# Shaping a nanobody against archaeal SRP19

The target is the signal recognition particle 19 kDa protein (SRP19) from a Thermoprotei archaeon.

Target sequence: MKGRDYLVIWPVYFDLNRSRSEGRKVAKKYAIPNPSLRDLVEAIKKLGLEHIVEENKYYPKFWWLYKGRVLVKKREPKSKLLKKIGEILRSSYELSGKRK

Starting nanobody (VHH) sequence: EVQLLESGGGLVQAGDSLRLSCAASGRTSSIFRMGWFRQAPGKEREFVAAIILKYGVEYYADSVKGRFTISRDNAKNTVYLQMNSLKPEDTAIYYCAAELGPYDGGRSSYDGYYYWGQGTQVTVSS

In silico complex, binder last:
Amino acid sequence: MKGRDYLVIWPVYFDLNRSRSEGRKVAKKYAIPNPSLRDLVEAIKKLGLEHIVEENKYYPKFWWLYKGRVLVKKREPKSKLLKKIGEILRSSYELSGKRK
Amino acid sequence: EVQLLESGGGLVQAGDSLRLSCAASGRTSSIFRMGWFRQAPGKEREFVAAIILKYGVEYYADSVKGRFTISRDNAKNTVYLQMNSLKPEDTAIYYCAAELGPYDGGRSSYDGYYYWGQGTQVTVSS
């Protein structure tokens, strides 16, 4: 049942306002301003990915800013998964009423 | 370059269904997202539905959610808009649109769709 079968995904991975040393793990074109746990969960659901939401985990470096994470069943390399999630986060952000 | 050809528009009665098609040709392997927009007389063009071709992820405007379904046939480079339970307020010119992949690197994500079809008229009478 365990950690080796799941990849840990934090919202900060996709935060346009953070540097890579601060926790962003994707290029800025795959990032959005102020990603929430809800944004992340919705993107993962849209991709049809098996996952577990852990609402009461804190990102260690910025525990006061980022609460919650998602465990995604590992079916591909993490870097490929993060790109997919980032593409959906960007697309959802662009379509959520910020564009005409 | 990409060319988009819509078809399937027409005149129908309220409550009817209609299926729009949009066939893409040209540099279709670069297309990231396709969608439908509509413009009624005297109104601004509005988003209807979109699909990310690579992942099959669908998006809908609230006004059509539950009534319209976007789908794709990647082998034919075609997207469809199945419109059910049509209402007179759905009357508009429906435009197919396509966005190339996110390789632009700049702020082009704010411009949205780059390629557009010529539109197909949908008229729903009461």

The site combines the target's helical residues Lys46, Leu47 and much of Lys83 to Leu95 with its loop residues Leu16, Lys28 to Tyr30 and Pro33. Numbering is sequential along each chain, not an antibody scheme. All structures and outcomes here are computed, not measured in an experiment.

## 1. What do R33M and Y110L do to the starting design?

Prediction: Affinity is higher, and this variant becomes the current lead.

The starting nanobody cannot be placed reliably on the target. Now Met33 in CDR1 rests against target Leu95, while Leu110 in CDR3 makes no lasting contact. Methionine plausibly suits a leucine neighbour better than charged arginine does, but either substitution could be responsible.

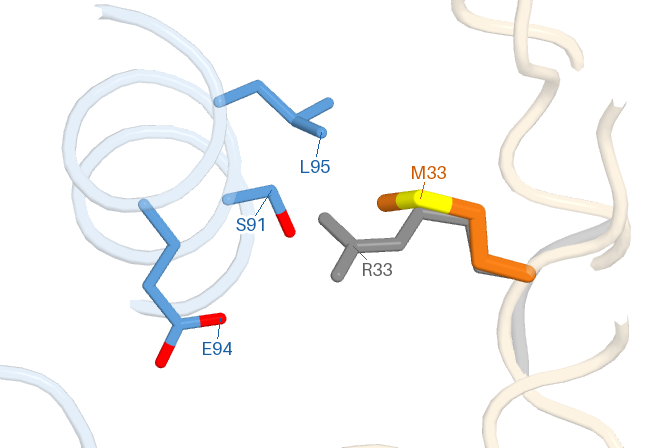
R33M near target Ser91, Glu94 and Leu95, with the old side chain gray, the new one orange and target residues blue. Only one of the repeated predictions is pictured each time, with dashes for its possible hydrogen bonds; the text counts only contacts that most of the models share.

## 2. How do Y55W and L110F fare?

Prediction: A large loss, so the lead stands.

Tyr55 in CDR2 lies against target Leu47, Lys84, Glu87 and Ile88 and hydrogen-bonds to Glu87, whereas binder Leu110 has no regular partner. The variant has no dependable binding mode. Tryptophan is bulkier and lacks tyrosine's hydroxyl, a plausible cause, though L110F may contribute.

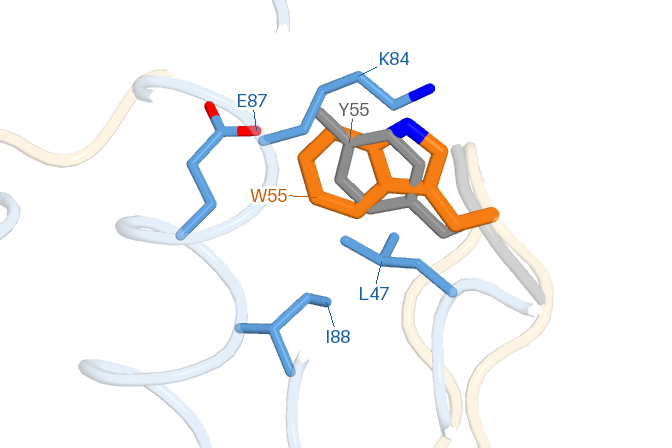
Y55W laid onto the earlier pose, with target Leu47, Lys84, Glu87 and Ile88.

## 3. What happens with V57W?

Prediction: Affinity is far lower, and valine stays.

Val57 in CDR2 sits against target Lys46 and Ile88. With tryptophan there, the nanobody's placement becomes uncertain, suggesting room for a compact hydrophobic group but not a double ring.

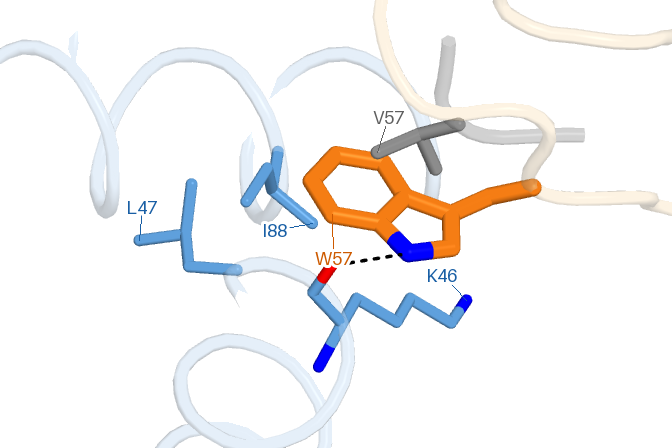
V57W beside target Lys46, Leu47 and Ile88.

## 4. Does M33H help or hurt?

Prediction: It is expected to hurt, so the lead keeps Met33.

Methionine packs against target Leu95, while histidine only grazes Leu95 and Ser91. A flexible, nonpolar chain probably fits the leucine better than a polar ring.

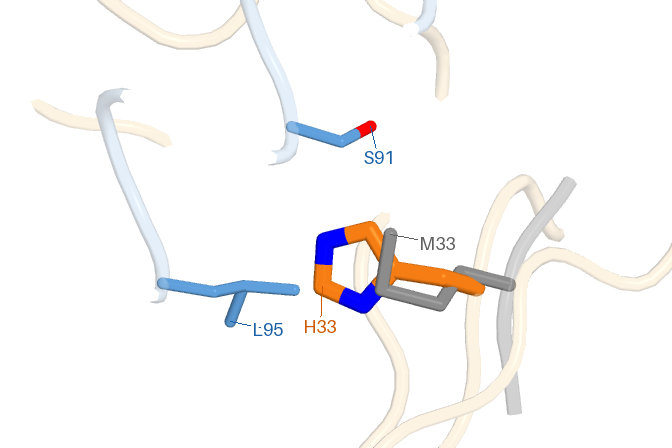
M33H with target Ser91 and Leu95.

## 5. What comes of pairing Y103N with G106L?

Prediction: A gain, and both CDR3 substitutions join the lead.

Binder Tyr103 leaned on target Tyr30; Asn103 instead makes a backbone hydrogen bond to Arg90. Where Gly106 had no stable contact, Leu106 nestles against target Leu16, Pro33, Arg90 and Tyr93. Binder Pro102 also picks up target Lys29. Covering a largely nonpolar patch with leucine is an attractive explanation, but neither substitution is tested alone.

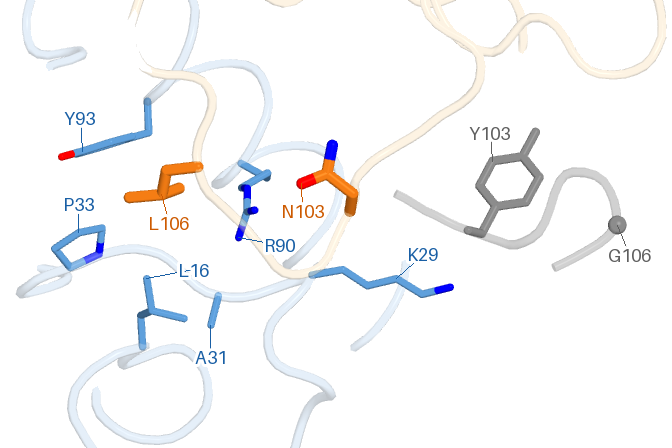
Y103N and G106L, with the old binder laid onto the new pose, near target Leu16, Pro33, Arg90 and Tyr93.

## 6. What is the effect of S109P?

Prediction: Beneficial, and the proline is carried forward.

Ser109 in CDR3 had no consistent partner, but Pro109 meets target Leu95. Its ring adds nonpolar surface and may also steady the loop by restricting the backbone.

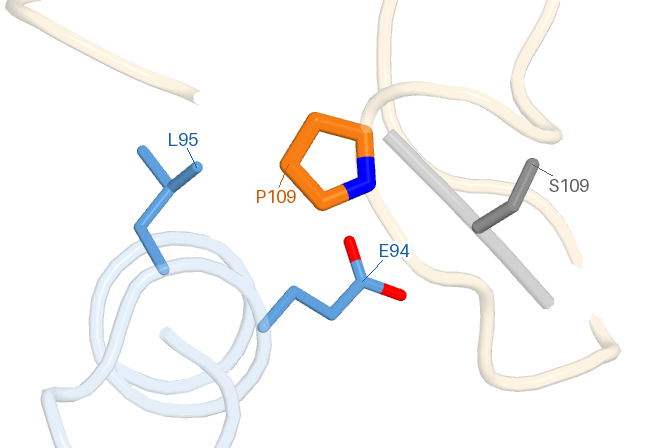
S109P near target Glu94 and Leu95, with the old binder laid onto the new pose.

## 7. How does F32L compare?

Prediction: Affinity is lower, and Phe32 remains.

This CDR1 phenylalanine lies against target Glu87, whereas leucine merely brushes Glu87 and Ser91. Both side chains are hydrophobic, so the ring's reach and flat face probably make the difference.

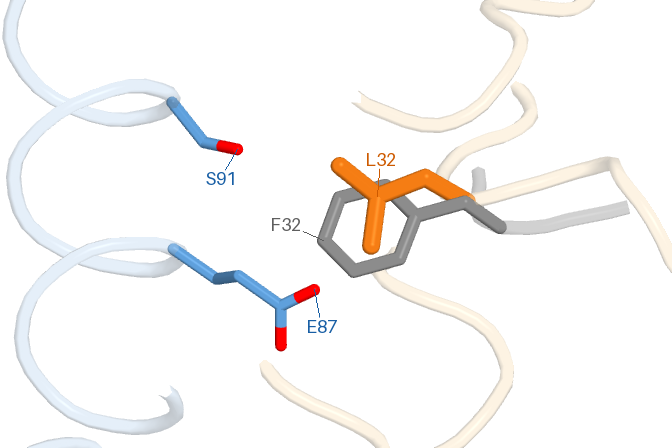
F32L beside target Glu87 and Ser91.

## 8. What do M34T and P102L do together?

Prediction: They are expected to help, and both are kept.

In CDR3, Pro102 contacted target Tyr30 and Arg90. Leu102 retains these and reaches Lys29 and Glu87, perhaps using the carbon stems of those charged side chains. CDR1 position 34 has no persistent contact before or after, though an indirect contribution is possible.

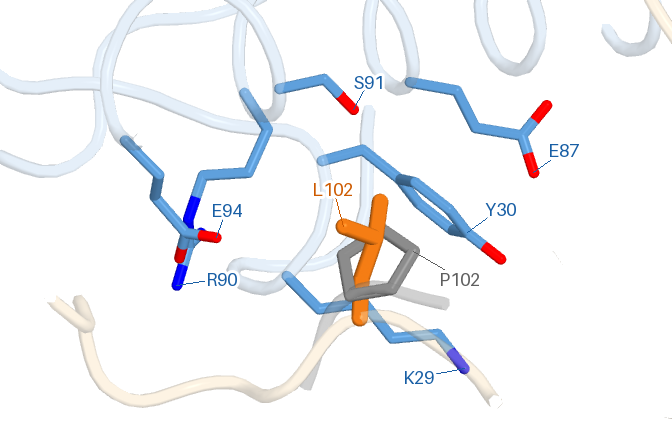
P102L among target Lys29, Tyr30, Glu87 and Arg90.

## 9. Where does Y114D take the design?

Prediction: Affinity is higher, and Asp114 enters the lead.

Neither tyrosine nor aspartate at this CDR3 position keeps contact with the target, so the contacts do not explain the gain.

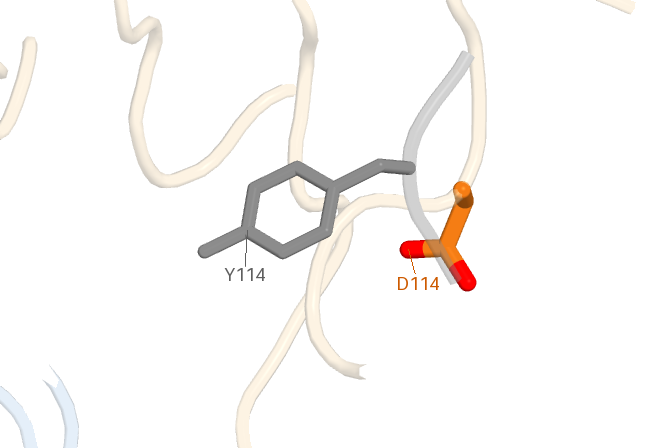
Y114D, with no target residue close enough to be drawn.

## 10. What about R107Y with Y113L?

Prediction: Deleterious, and neither CDR3 substitution is retained.

Binder Arg107 made a backbone hydrogen bond to target Glu94, which Tyr107 replaces with packing. Leu113 loses Tyr113's light touch on target Leu95. Binder Asp104 also gives up its contact with target Lys28 and its backbone bond to Arg90, while binder Gly105 gains one to Arg90. The loop seems to settle less favorably.

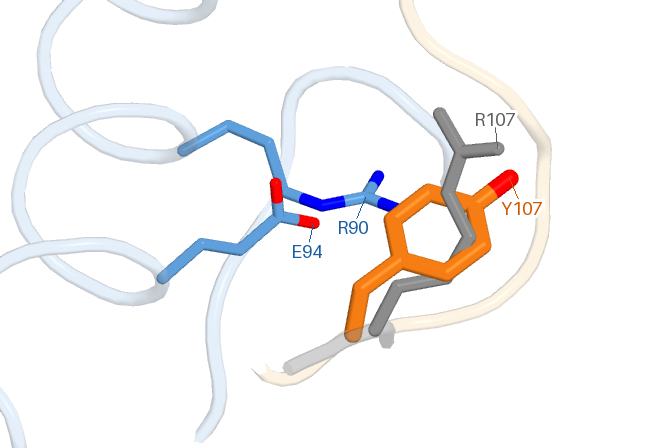
R107Y with target Arg90 and Glu94.

## 11. How does the lead respond to G105Y?

Prediction: A loss, leaving the lead unchanged.

Gly105 in CDR3 only skims target Arg90 and Glu94. Tyr105 forms a backbone hydrogen bond to Arg90, but binder Asp104 loses its own. The bulky ring may nudge the loop, trading one bond for another.

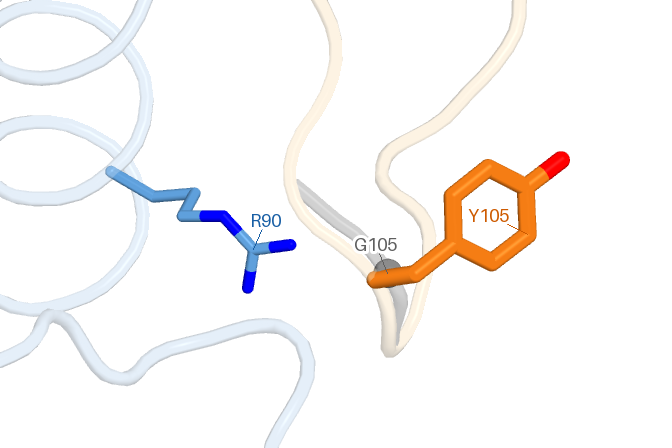
G105Y beside target Arg90.

## 12. What follows from K54G and D104Y?

Prediction: Affinity falls steeply, and both are discarded.

Lys54 in CDR2 forms a salt bridge with target Glu87, despite the like charge of target Lys83 nearby. Asp104 in CDR3 rests on target Lys28, hydrogen-bonds to the backbone of Lys29 and makes a backbone bond to Arg90. The variant cannot be positioned with confidence, and disrupting either set of polar contacts could be why.

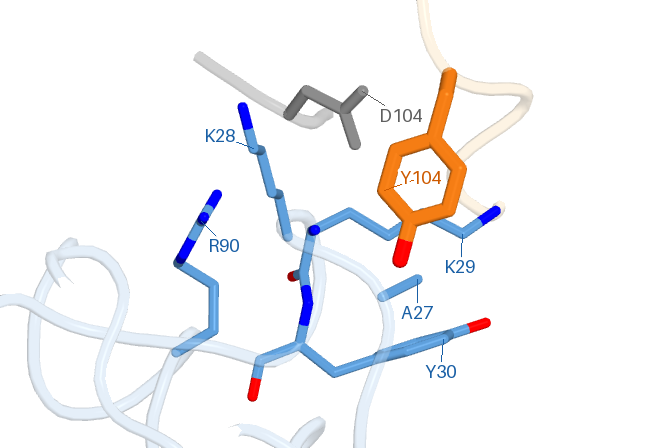
D104Y laid onto the earlier pose, near target Lys28, Lys29, Tyr30 and Arg90.

## 13. How do Y59D and P109H affect binding?

Prediction: Strongly deleterious, so the current lead stays.

Tyr59 in CDR2 covers target Ser91, Ser92 and Leu95 and hydrogen-bonds to Ser92, while binder Pro109 also meets Leu95. No reliable arrangement emerges for the variant. Both replacements are more polar, which probably suits that leucine poorly.

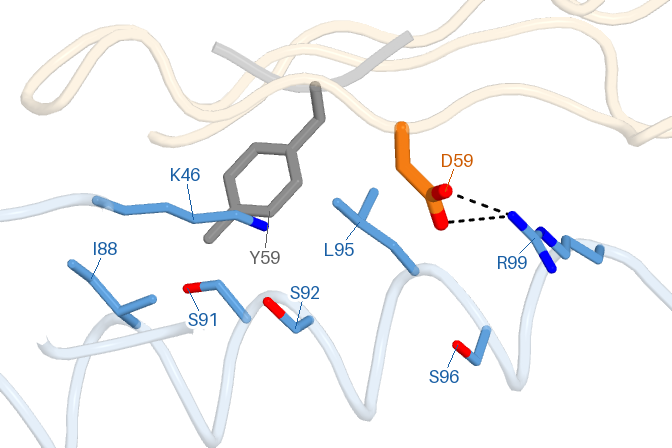
Y59D with target Lys46, Ile88, Ser91, Ser92 and Leu95.

## 14. What results from A50Y plus Y55S?

Prediction: A large loss, and neither CDR2 substitution is adopted.

Binder Ala50 lies just within reach of target Leu95, and Tyr55 spans target Leu47, Lys84, Glu87 and Ile88. The variant has no well-defined placement. Serine may be too short to replace the ring and its bond to Glu87, or the new Tyr50 may crowd the interface.

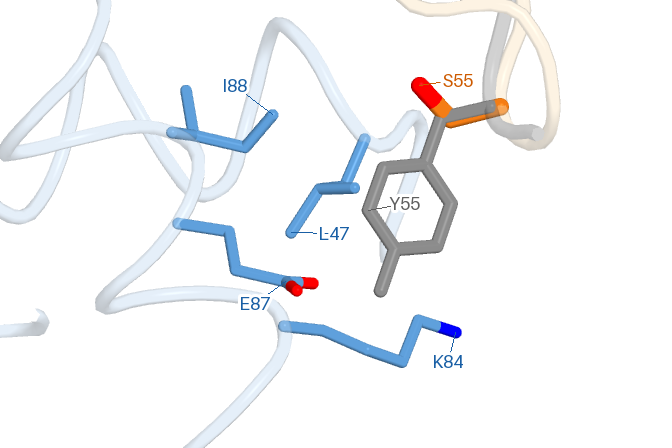
Y55S laid onto the earlier pose, with target Leu47, Lys84, Glu87 and Ile88.

## 15. What do G105K and Y113F change?

Prediction: Affinity is higher, and both CDR3 substitutions go into the lead.

Like the glycine before it, Lys105 only grazes target Arg90 and Glu94. Phe113 keeps tyrosine's faint contact with target Leu95. These contacts leave the gain unexplained, but position 105 evidently need not be glycine.

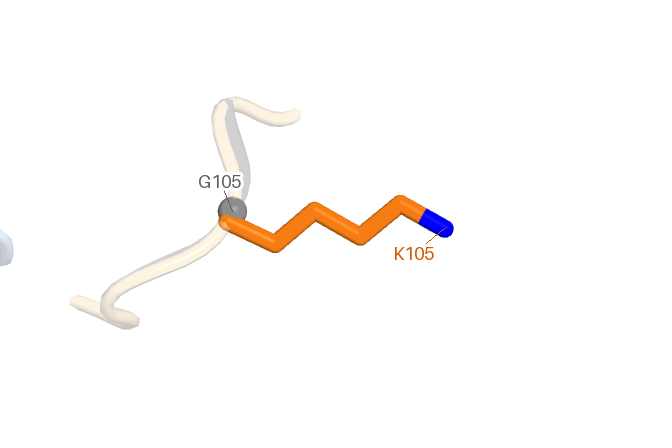
G105K, with no target residue near enough to be drawn.

## 16. How does I52T combine with Y59L?

Prediction: The pair is expected to hurt badly and is dropped.

In CDR2, Thr52 loses Ile52's slight contact with target Ile88 and Ser91. Binder Tyr59 lay against target Lys46, Ser91, Ser92 and Leu95, hydrogen-bonding to Ser92 and the Ile88 backbone. The nanobody now shifts, bringing Leu59 onto target Trp63 and Trp64, and binder Lys54 and Tyr55 lose their bonds to Glu87. Tyrosine's ring and hydroxyl may help fix the orientation, although I52T could share the blame.

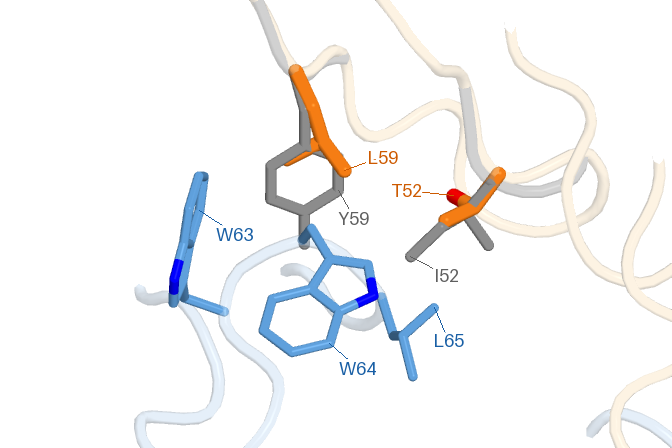
Y59L and I52T, with the old binder laid onto the new pose, near target Trp63, Trp64 and Leu65.

## 17. What happens with I52F and D104Y?

Prediction: Affinity is much lower, and the lead is unchanged.

Phe52 presses against target Glu87 and Ile88, where Ile52 only brushed Ile88 and Ser91. However, binder Lys54 loses its salt bridge to Glu87, and Tyr55 its contact with Ile88. Binder Tyr104 keeps the backbone bond to target Arg90 but not aspartate's contacts with Lys28 and Lys29. Phenylalanine may displace its neighbours, though either substitution could drive the loss.

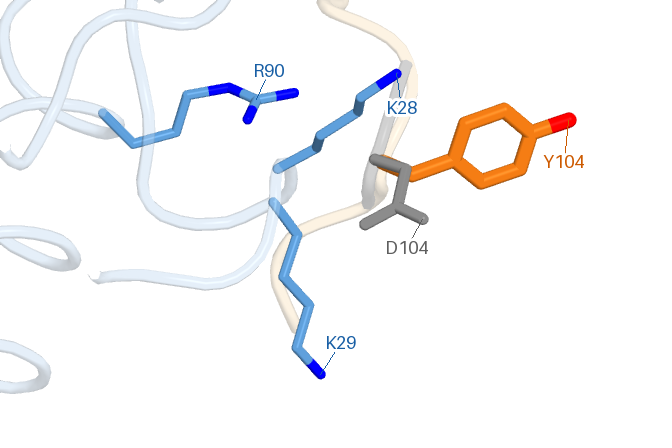
D104Y beside target Lys28, Lys29 and Arg90.

## The resulting design

Variant 15 is the best overall, carrying R33M, M34T, P102L, Y103N, G105K, G106L, S109P, Y110L, Y113F and Y114D. Its predicted affinity is far higher than the starting design's, and its interface is modelled with confidence.

Final sequence: EVQLLESGGGLVQAGDSLRLSCAASGRTSSIFMTGWFRQAPGKEREFVAAIILKYGVEYYADSVKGRFTISRDNAKNTVYLQMNSLKPEDTAIYYCAAELGLNDKLRSPLDGFDYWGQGTQVTVSS

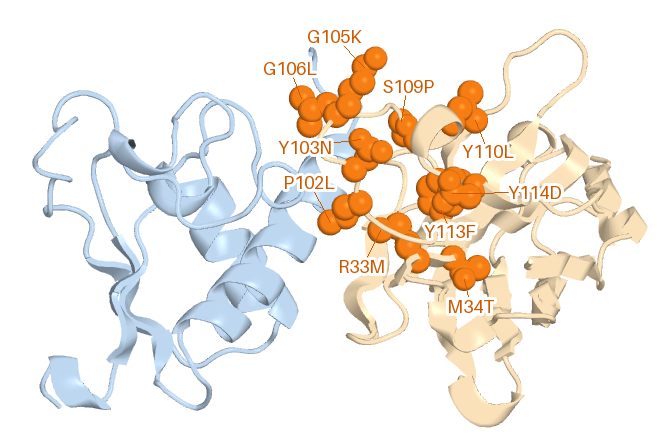
The whole final complex, with the target pale blue, the binder pale orange and side chains that differ from the start as orange spheres.

## What this target wants from a binder

Along the target's helices, the predictions favor the original CDR2. Binder Tyr55 and Tyr59 combine ring packing with hydrogen bonds to target Glu87 and Ser92 respectively, and compact Val57 fits against target Lys46 and Ile88. Target Glu87 also takes a positive charge from binder Lys54 and an aromatic face from Phe32 in CDR1.

Around target Leu95, they favor nonpolar side chains: binder Met33, Pro109 and framework Phe47. In CDR3, they favor leucine at 102, against target Tyr30, Glu87 and Arg90, and at 106, against target Leu16, Pro33, Arg90 and Tyr93. The binder's short, acidic Asp104 engages target Lys28 and Lys29, while backbone hydrogen bonds link binder Asn103 and Asp104 to Arg90, and Arg107 to Glu94. Binder Asp114 is favored too, without a visible contact.

The predictions argue against tryptophan at binder position 57, histidine at 33, leucine at 32 and tyrosine at 105. Every variant replacing binder Lys54, Tyr55, Tyr59 or Asp104 shows a large predicted loss, though each carries two substitutions. They also discourage adding a contact at the expense of a neighbour's hydrogen bond or salt bridge.